Variants of a minibinder against ribosomal protein bL25

The target is large ribosomal subunit protein bL25 from Bacillota.

Target sequence: MEEIVLKADARTEKPNKVRREGFIPGVLNGPGTASVPVKFDGTAIRKVIAKHGEHAKLWIDFDNDKKYGFLKEIQRDPVEPKILHVSVQLVARDQLVKAHLPIVIQGHAELEHKLLQLQIQKAVIEVEGKAAVVPEEVTVDVSGMELGKTITAADFHLPEGVKVLDPENETYAVIKQVKEEAPEEEDKGEEQQQEAAE

Starting binder sequence: SYSKAEKELIYLIEFVFRLAEGLSGKEGEEILRKAYEILMDIIQESENLTLEERERVENILLAYYQKVMKKIKERSQ

The two are predicted to dock like this:
């Protein structure tokens, strides 16, 4: 994942004035320090959210220094599609963090071609690692998997230094056969199908 | 109410993301990301938007993008 840099400017203005000037008010929360009120360029923050999600990890360029952190909270207007405030949590790159990573499945089309489907048991995997190393998501390619395969932590390619916190035998998904529209077993039994000959 | 320039951009956004609702998989996600970037460039190149109008259109773009991206990801699970 490419590292992204978001500029933050210190502010003394009230949030509404910041918004009228085209910025989004926010705060930087540092470990052991008081929150620092800042403002972000609205276009830049929306681009970050679109590209990397609402909990994006990023570098904050503030006060001629770059500090690592992640988007902690995004406050939105309840009526209009409008971002009101952004909270950033600053962390050290080598700080150990725990994260719930979404599992991204690739290869669904190949399964459907084989009349197979993926049954999701758990859509996230819990991991621990240094903040700079922990990825934003994990990916698994199921295109070559067969009926009955269970997807476990061993099937993901996690970066070196990232530890799975879930049980070793935790099942995240299972490859099952696609159910055709079931006739509810009315006379499907023996040799004859009710709507038969189809 | 929206200005003429805003309405034209909002119409384009709605059109693109209505077509994109049928996308799926990682390929669909990549196409949607590219659509977002192209639409953002179009908004930035528009000469007839005030600051407030630009912010409003960009927020609408993000909202549509996130809605469709969520549907694509849910369909892939």
């Amino acid at each position: 994942m490419e590292e992204i840099v978001l500029k933050a400017d210190a502010r003394t203005e009230k949030p509404n004035k910041v918004r009228r000037e085209g910025f989004i008010p926010g705060v930087l929360n540092g470990p052991g320090t008081a929150s620092v009120p800042v403002k972000f360029d609205g276009t830049a923050i929306r681009k970050v959210i679109a590209k990397h999600g609402e909990h994006a990890k990023l570098w904050i360029d503030f006060d001629n220094d770059k500090k690592y952190g992640f988007l902690k909270e995004i406050q939105r207007d309840p009526v209009e599609p409008k971002i009101l405030h952004v909270s950033v949590q600053l962390v050290a790159r080598d700080q150990l963090v725990k994260a719930h990573l979404p599992i991204v499945i690739q290869g669904h089309a190949e399964l459907e071609h084989k009349l197979l489907q993926l049954q999701i048991q758990k859509a996230v995997i819990e991991v621990e690692g240094k903040a700079a190393v922990v990825p934003e998501e994990v990916t698994v390619d199921v295109s070559g998997m067969e009926l009955g395969k269970t997807i476990t932590a061993a099937d993901f390619h996690l970066p070196e230094g990232v530890k799975v916190l879930d049980p070793e035998n935790e099942t995240y998904a299972v490859i099952k056969q696609v159910k055709e529209e079931a006739p509810e077993e009315e006379d499907k039994g023996e040799e004859q199908q009710q709507e038969a000959a189809e | 109410s929206y200005s003429k320039a805003e309405k034209e951009l909002i119409y384009l956004i709605e059109f693109v993301f209505r077509l994109a609702e049928g996308l799926s998989g990682k390929e669909g996600e990549e196409i949607l990301r590219k659509a977002y970037e192209i639409l953002m460039d179009i908004i930035q190149e528009s000469e007839n938007l005030t600051l407030e109008e630009r912010e409003r259109v960009e927020n609408i773009l993000l909202a549509y993008y996130q809605k469709v991206m969520k549907k694509i990801k849910e369909r892939s699970q």

All structures and binding outcomes here are computational predictions, and none has been measured.

With the starting binder as the baseline, what does the mutation Q66H in helix 3 do? It is expected to hurt. The binder's Q66 hydrogen-bonds to target E54 and R76, whereas the histidine variant cannot be placed reliably on the target. A shorter, stiffer ring may fit this spot poorly, though that need not mean the hydrogen bonds are essential.

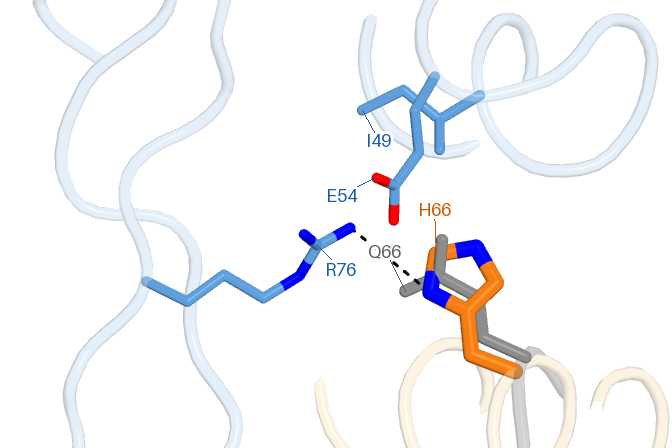
Q66H beside target I49, E54 and R76, with the old side chain in gray, the new one in orange and target residues in blue. The close-ups each come from a single predicted structure, whose polar contacts are dashed; a bond that most other predictions lack is treated as absent in the text.

How does Q44L, in helix 2, compare with the baseline? This variant is also expected to hurt binding. The binder's Q44 only grazes target T43, yet with leucine there the binding position becomes uncertain. So faint a contact does not explain the result.

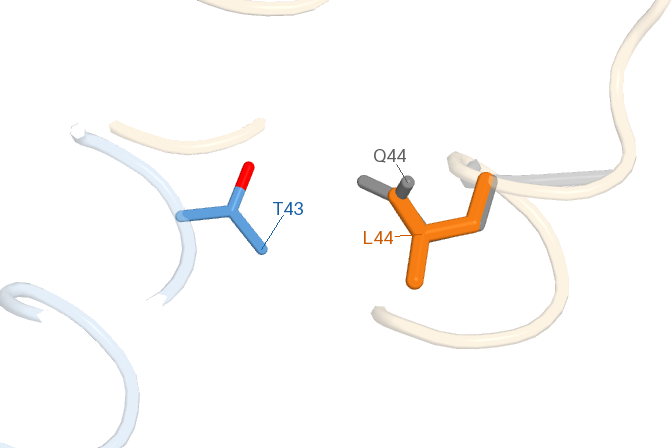
Q44L near target T43, with the variant overlaid on the baseline pose.

What happens with E58I in helix 3? The mutation is expected to hurt. The binder's E58 lies against target T43 and R46, forming a hydrogen bond with the threonine and a salt bridge with the arginine. Isoleucine can make neither bond, which probably explains why no dependable complex is predicted.

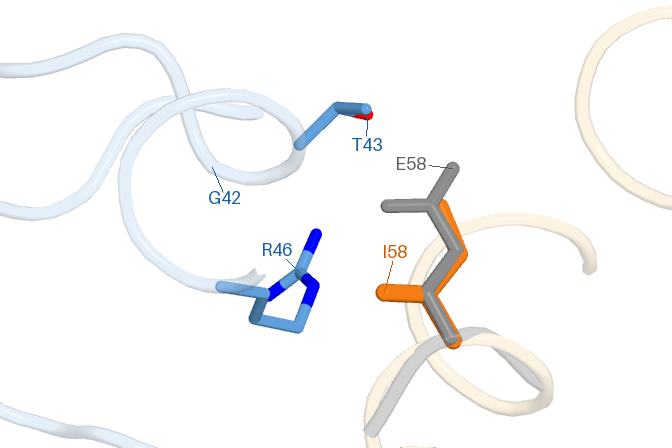
E58I overlaid on the baseline pose, with target G42, T43 and R46.

What is the effect of N59W, one position along? Tryptophan here is expected to hurt. The binder's N59 hydrogen-bonds to target R46 and nestles against R46, P81 and K82. The variant has no well-defined binding position, perhaps because the large ring crowds this site and offers the arginine no side-chain oxygen.

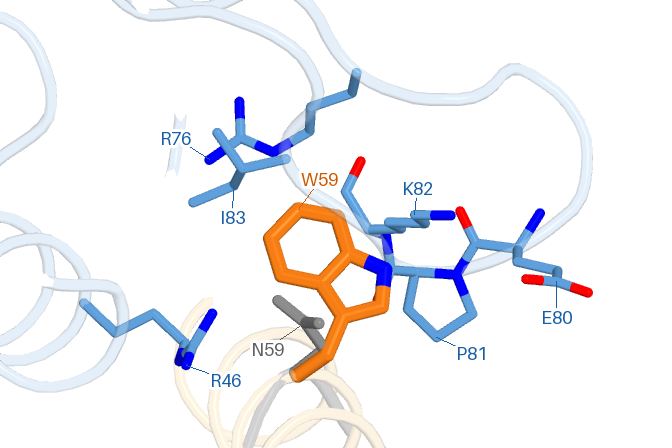
N59W overlaid on the baseline pose, among target R46, R76, E80, P81, K82 and I83.

How do L51E and E58L fare together in helix 3? The pair is expected to hurt. In the baseline, binder L51 rests on target E21 and G22, while binder E58 bonds to target T43 and R46. The variant cannot be placed with confidence. It may suffer from bringing a negative charge near target E21, from removing one near R46, or from both.

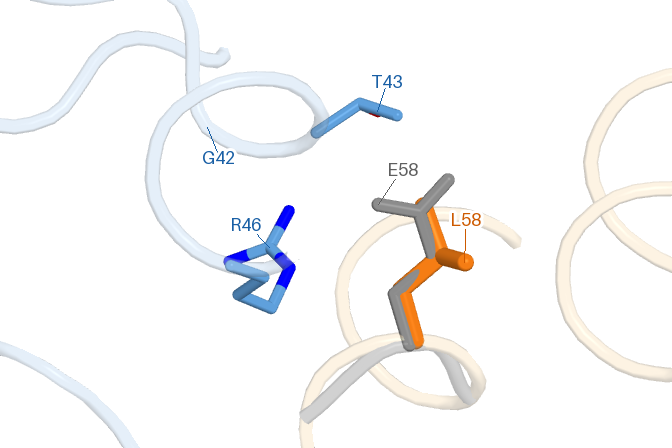
E58L overlaid on the baseline pose, with target G42, T43 and R46.

What about an aromatic side chain, as in E58F? It too is expected to hurt, and the bound arrangement is uncertain. Phenylalanine offers more surface than glutamate but cannot reproduce the hydrogen bond to target T43 or the salt bridge to R46. Taken with E58I, this suggests that nonpolar bulk is a poor substitute for those bonds.

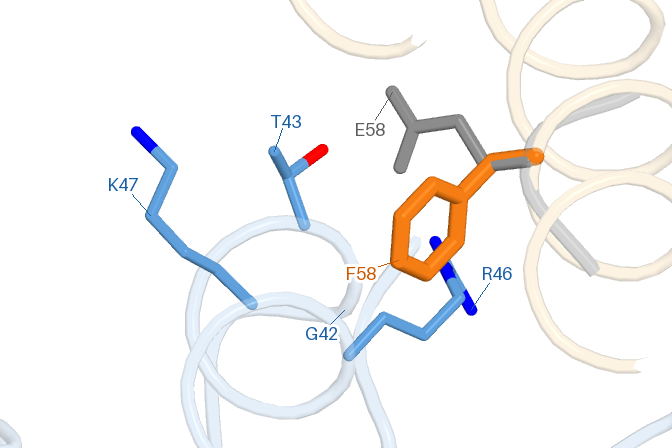
E58F overlaid on the baseline pose, with target G42, T43, R46 and K47.

What follows from combining L62Y and Y65E in helix 3? Together they are expected to hurt. Binder L62 sits against target R46, I49 and A50, and binder Y65 covers A50 and hydrogen-bonds to its backbone. No trustworthy complex emerges for the variant. Tyrosine may be too large at 62, or glutamate may fail to replace the ring and hydroxyl at 65, but the effects cannot be separated.

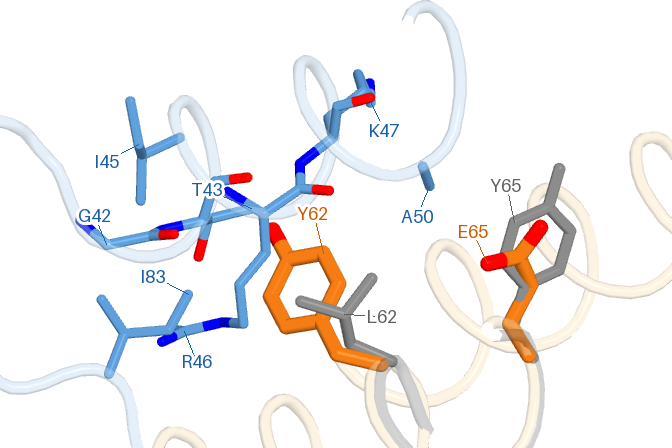
L62Y and Y65E overlaid on the baseline pose, with target residues including R46, K47 and A50.

How does the binder respond to N59M? The change is expected to hurt, leaving its placement in doubt. Methionine is slimmer and more flexible than tryptophan, but it likewise gives up the asparagine's hydrogen bond to target R46. The site seems to prefer something short and polar.

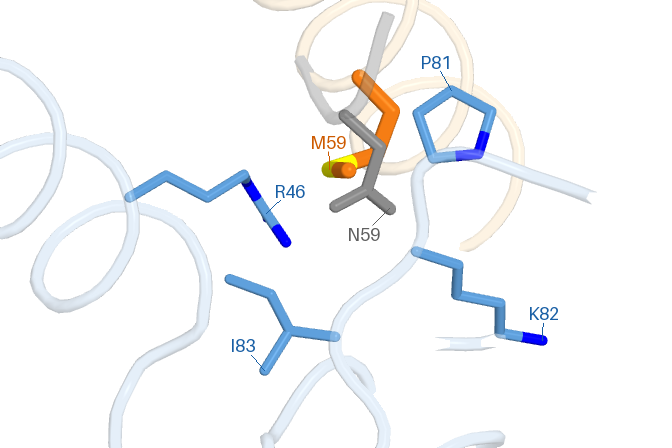
N59M beside target R46, P81, K82 and I83.

What does E55F do, earlier in helix 3? It is expected to hurt. Binder E55 touches target G22 and forms its own salt bridge with R46. With phenylalanine the model finds no convincing fit, plausibly because the arginine loses a charged partner. The starting binder is still the baseline.

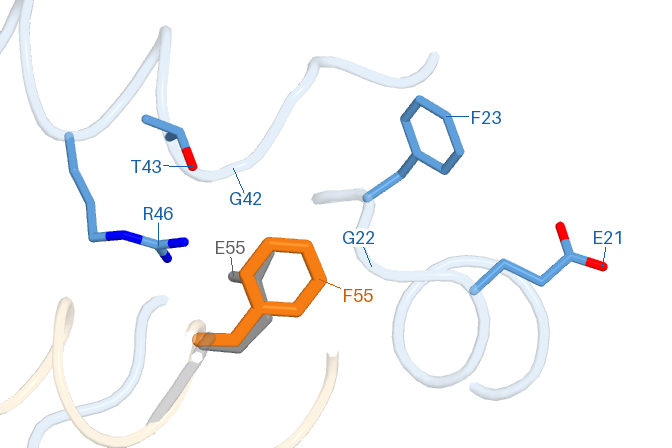
E55F overlaid on the baseline pose, with target E21, G22, F23, G42, T43 and R46.

What comes of pairing E37F in helix 2 with Q77D at the binder's C-terminus? This variant is expected to help greatly. Binder E37 has no consistent contact with the target, but F37 lies against target K47 and K51, and binder M40 gains contact with K47 as well. Binder Q77 only brushes target I103 and H108, and D77 makes no lasting contact.

The phenyl ring probably suits the long hydrocarbon stems of the lysines, which offer a packing surface despite their charged tips. The contacts point toward F37, but neither mutation is tested alone, so the gain belongs to the pair. Both enter the baseline.

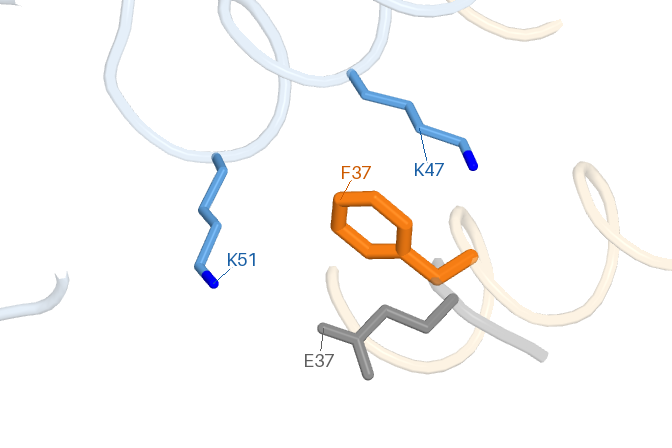
E37F beside target K47 and K51.

On this baseline, how does N59D fare? Aspartate is expected to help. Binder N59 here hydrogen-bonds to target R46 and the backbone of I83, and touches R46, P81 and K82. D59 gives up the backbone bond but stays against P81 and K82 and forms a salt bridge with R46. The likely benefit is a complementary charge with almost no change in size. N59D is carried forward.

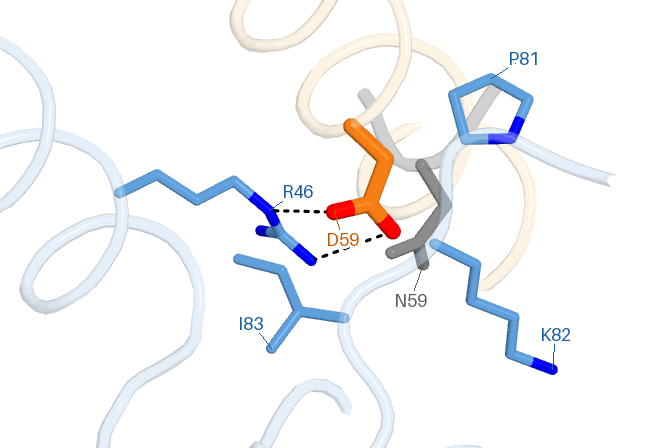
N59D beside target R46, P81, K82 and I83.

What if the same position then takes leucine, in D59L? That is expected to hurt badly, and the variant has no reliable bound position. Leucine branches much as aspartate does but cannot form its salt bridge with target R46. Along with the tryptophan and methionine variants, this suggests that nonpolar surface near target P81 and K82 cannot replace a polar partner for the arginine.

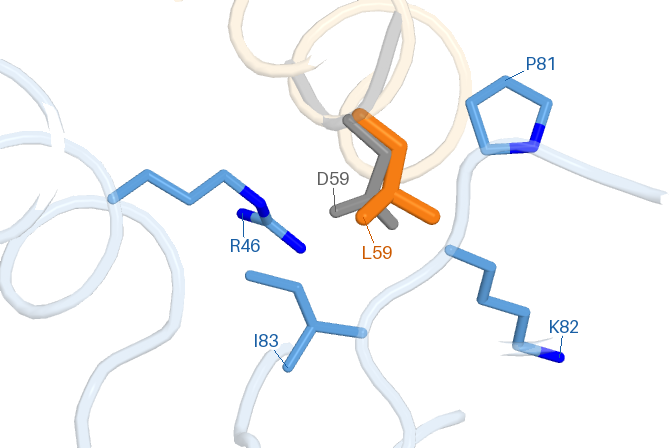
D59L overlaid on the baseline pose, with target R46, P81, K82 and I83.

How do E58Q and S76T, the latter in the binder's tail, affect binding? The combination is expected to hurt severely, and the complex becomes uncertain. Binder S76 makes only glancing contact with target H108, whereas binder E58 bonds to target T43 and R46. Glutamine can still form hydrogen bonds but lacks the charge for a salt bridge. That loss is the likelier cause and agrees with the other variants at 58, although S76T may contribute.

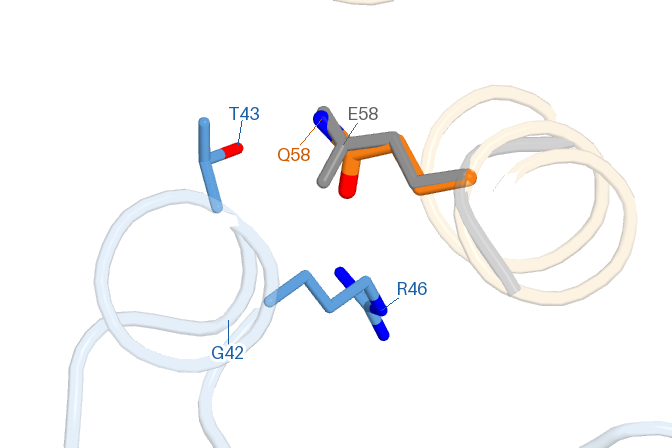
E58Q overlaid on the baseline pose, with target G42, T43 and R46.

What is the result of Y36F in helix 2? Removing the hydroxyl is expected to help. Binder Y36 hydrogen-bonds to the backbone of target R46 and rests on A50. F36 loses that bond, keeps A50 and adds contact with target K47. Perhaps the plain ring settles more comfortably, or the hydrogen bond does not repay the cost of taking the hydroxyl out of water. Y36F joins the baseline.

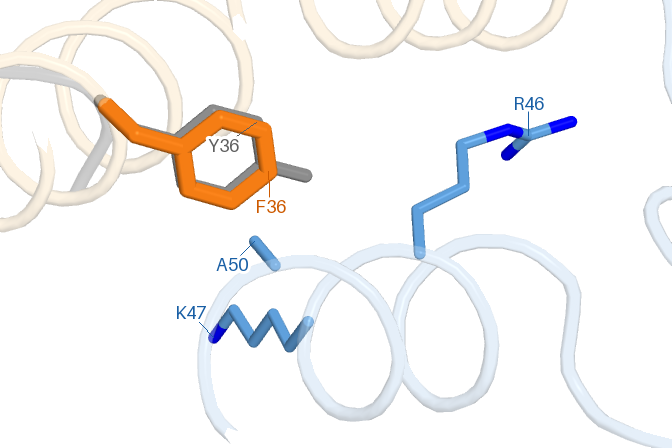
Y36F beside target R46, K47 and A50.

Where do Y65H and Q66L together leave the design? Predicted binding is essentially unchanged. Like the tyrosine, binder H65 lies on target A50 and hydrogen-bonds to its backbone. Binder L66 exchanges the glutamine's hydrogen bonds to target E54 and R76 for contact with target I49. The new packing may offset the lost bonds, though either mutation could be masking the other's effect. Neither is kept.

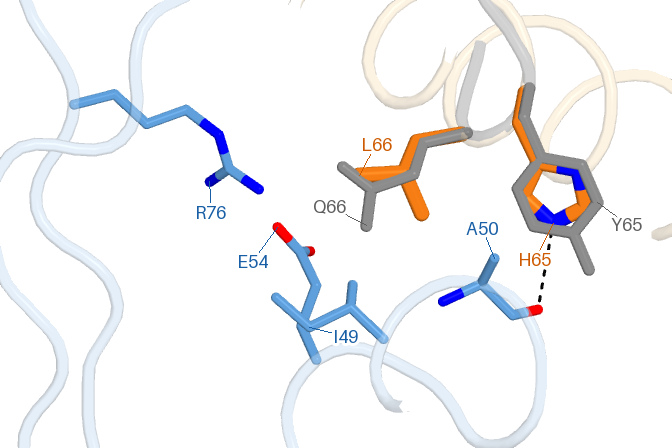
Y65H and Q66L with target I49, A50, E54 and R76, the baseline binder overlaid on the variant's pose.

The best design overall carries Y36F, E37F, N59D and Q77D. It is predicted to bind far better than the starting binder, and its interface is modelled with confidence.

Final binder sequence: SYSKAEKELIYLIEFVFRLAEGLSGKEGEEILRKAFFILMDIIQESENLTLEERERVEDILLAYYQKVMKKIKERSD

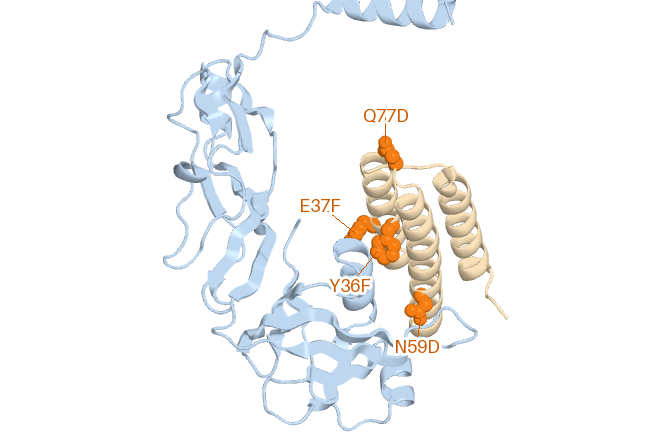
The whole final complex, with the target in pale blue, the binder in pale orange and side chains that differ from the start as orange spheres.

Against this target, the predictions favor acidic side chains gathered around target R46. Binder E55, E58 and D59 in helix 3 each form a salt bridge with it, and E58 also hydrogen-bonds to target T43. At binder position 59, aspartate is preferred to asparagine. Hydrophobic replacements at these positions are best avoided, as every variant carrying one is expected to hurt. Even glutamine at 58 is suspect, though it appears only alongside another mutation.

On helix 2, the predictions favor nonpolar packing over target K47, A50 and K51. Phenylalanine is preferred to tyrosine at binder position 36, and F37, introduced together with D77, lies along the target lysines with M40 nearby. Binder Q44, which hydrogen-bonds to target T43 in the final design, is favored over leucine.

Around these contacts, the favored binder keeps L51 against target E21 and G22, L62 against target R46, I49 and A50, and a ring at 65 that can hydrogen-bond to the backbone of target A50, although the evidence for these positions comes only from paired mutations. At binder position 66, the predictions favor glutamine over histidine and tolerate leucine when it is accompanied by H65.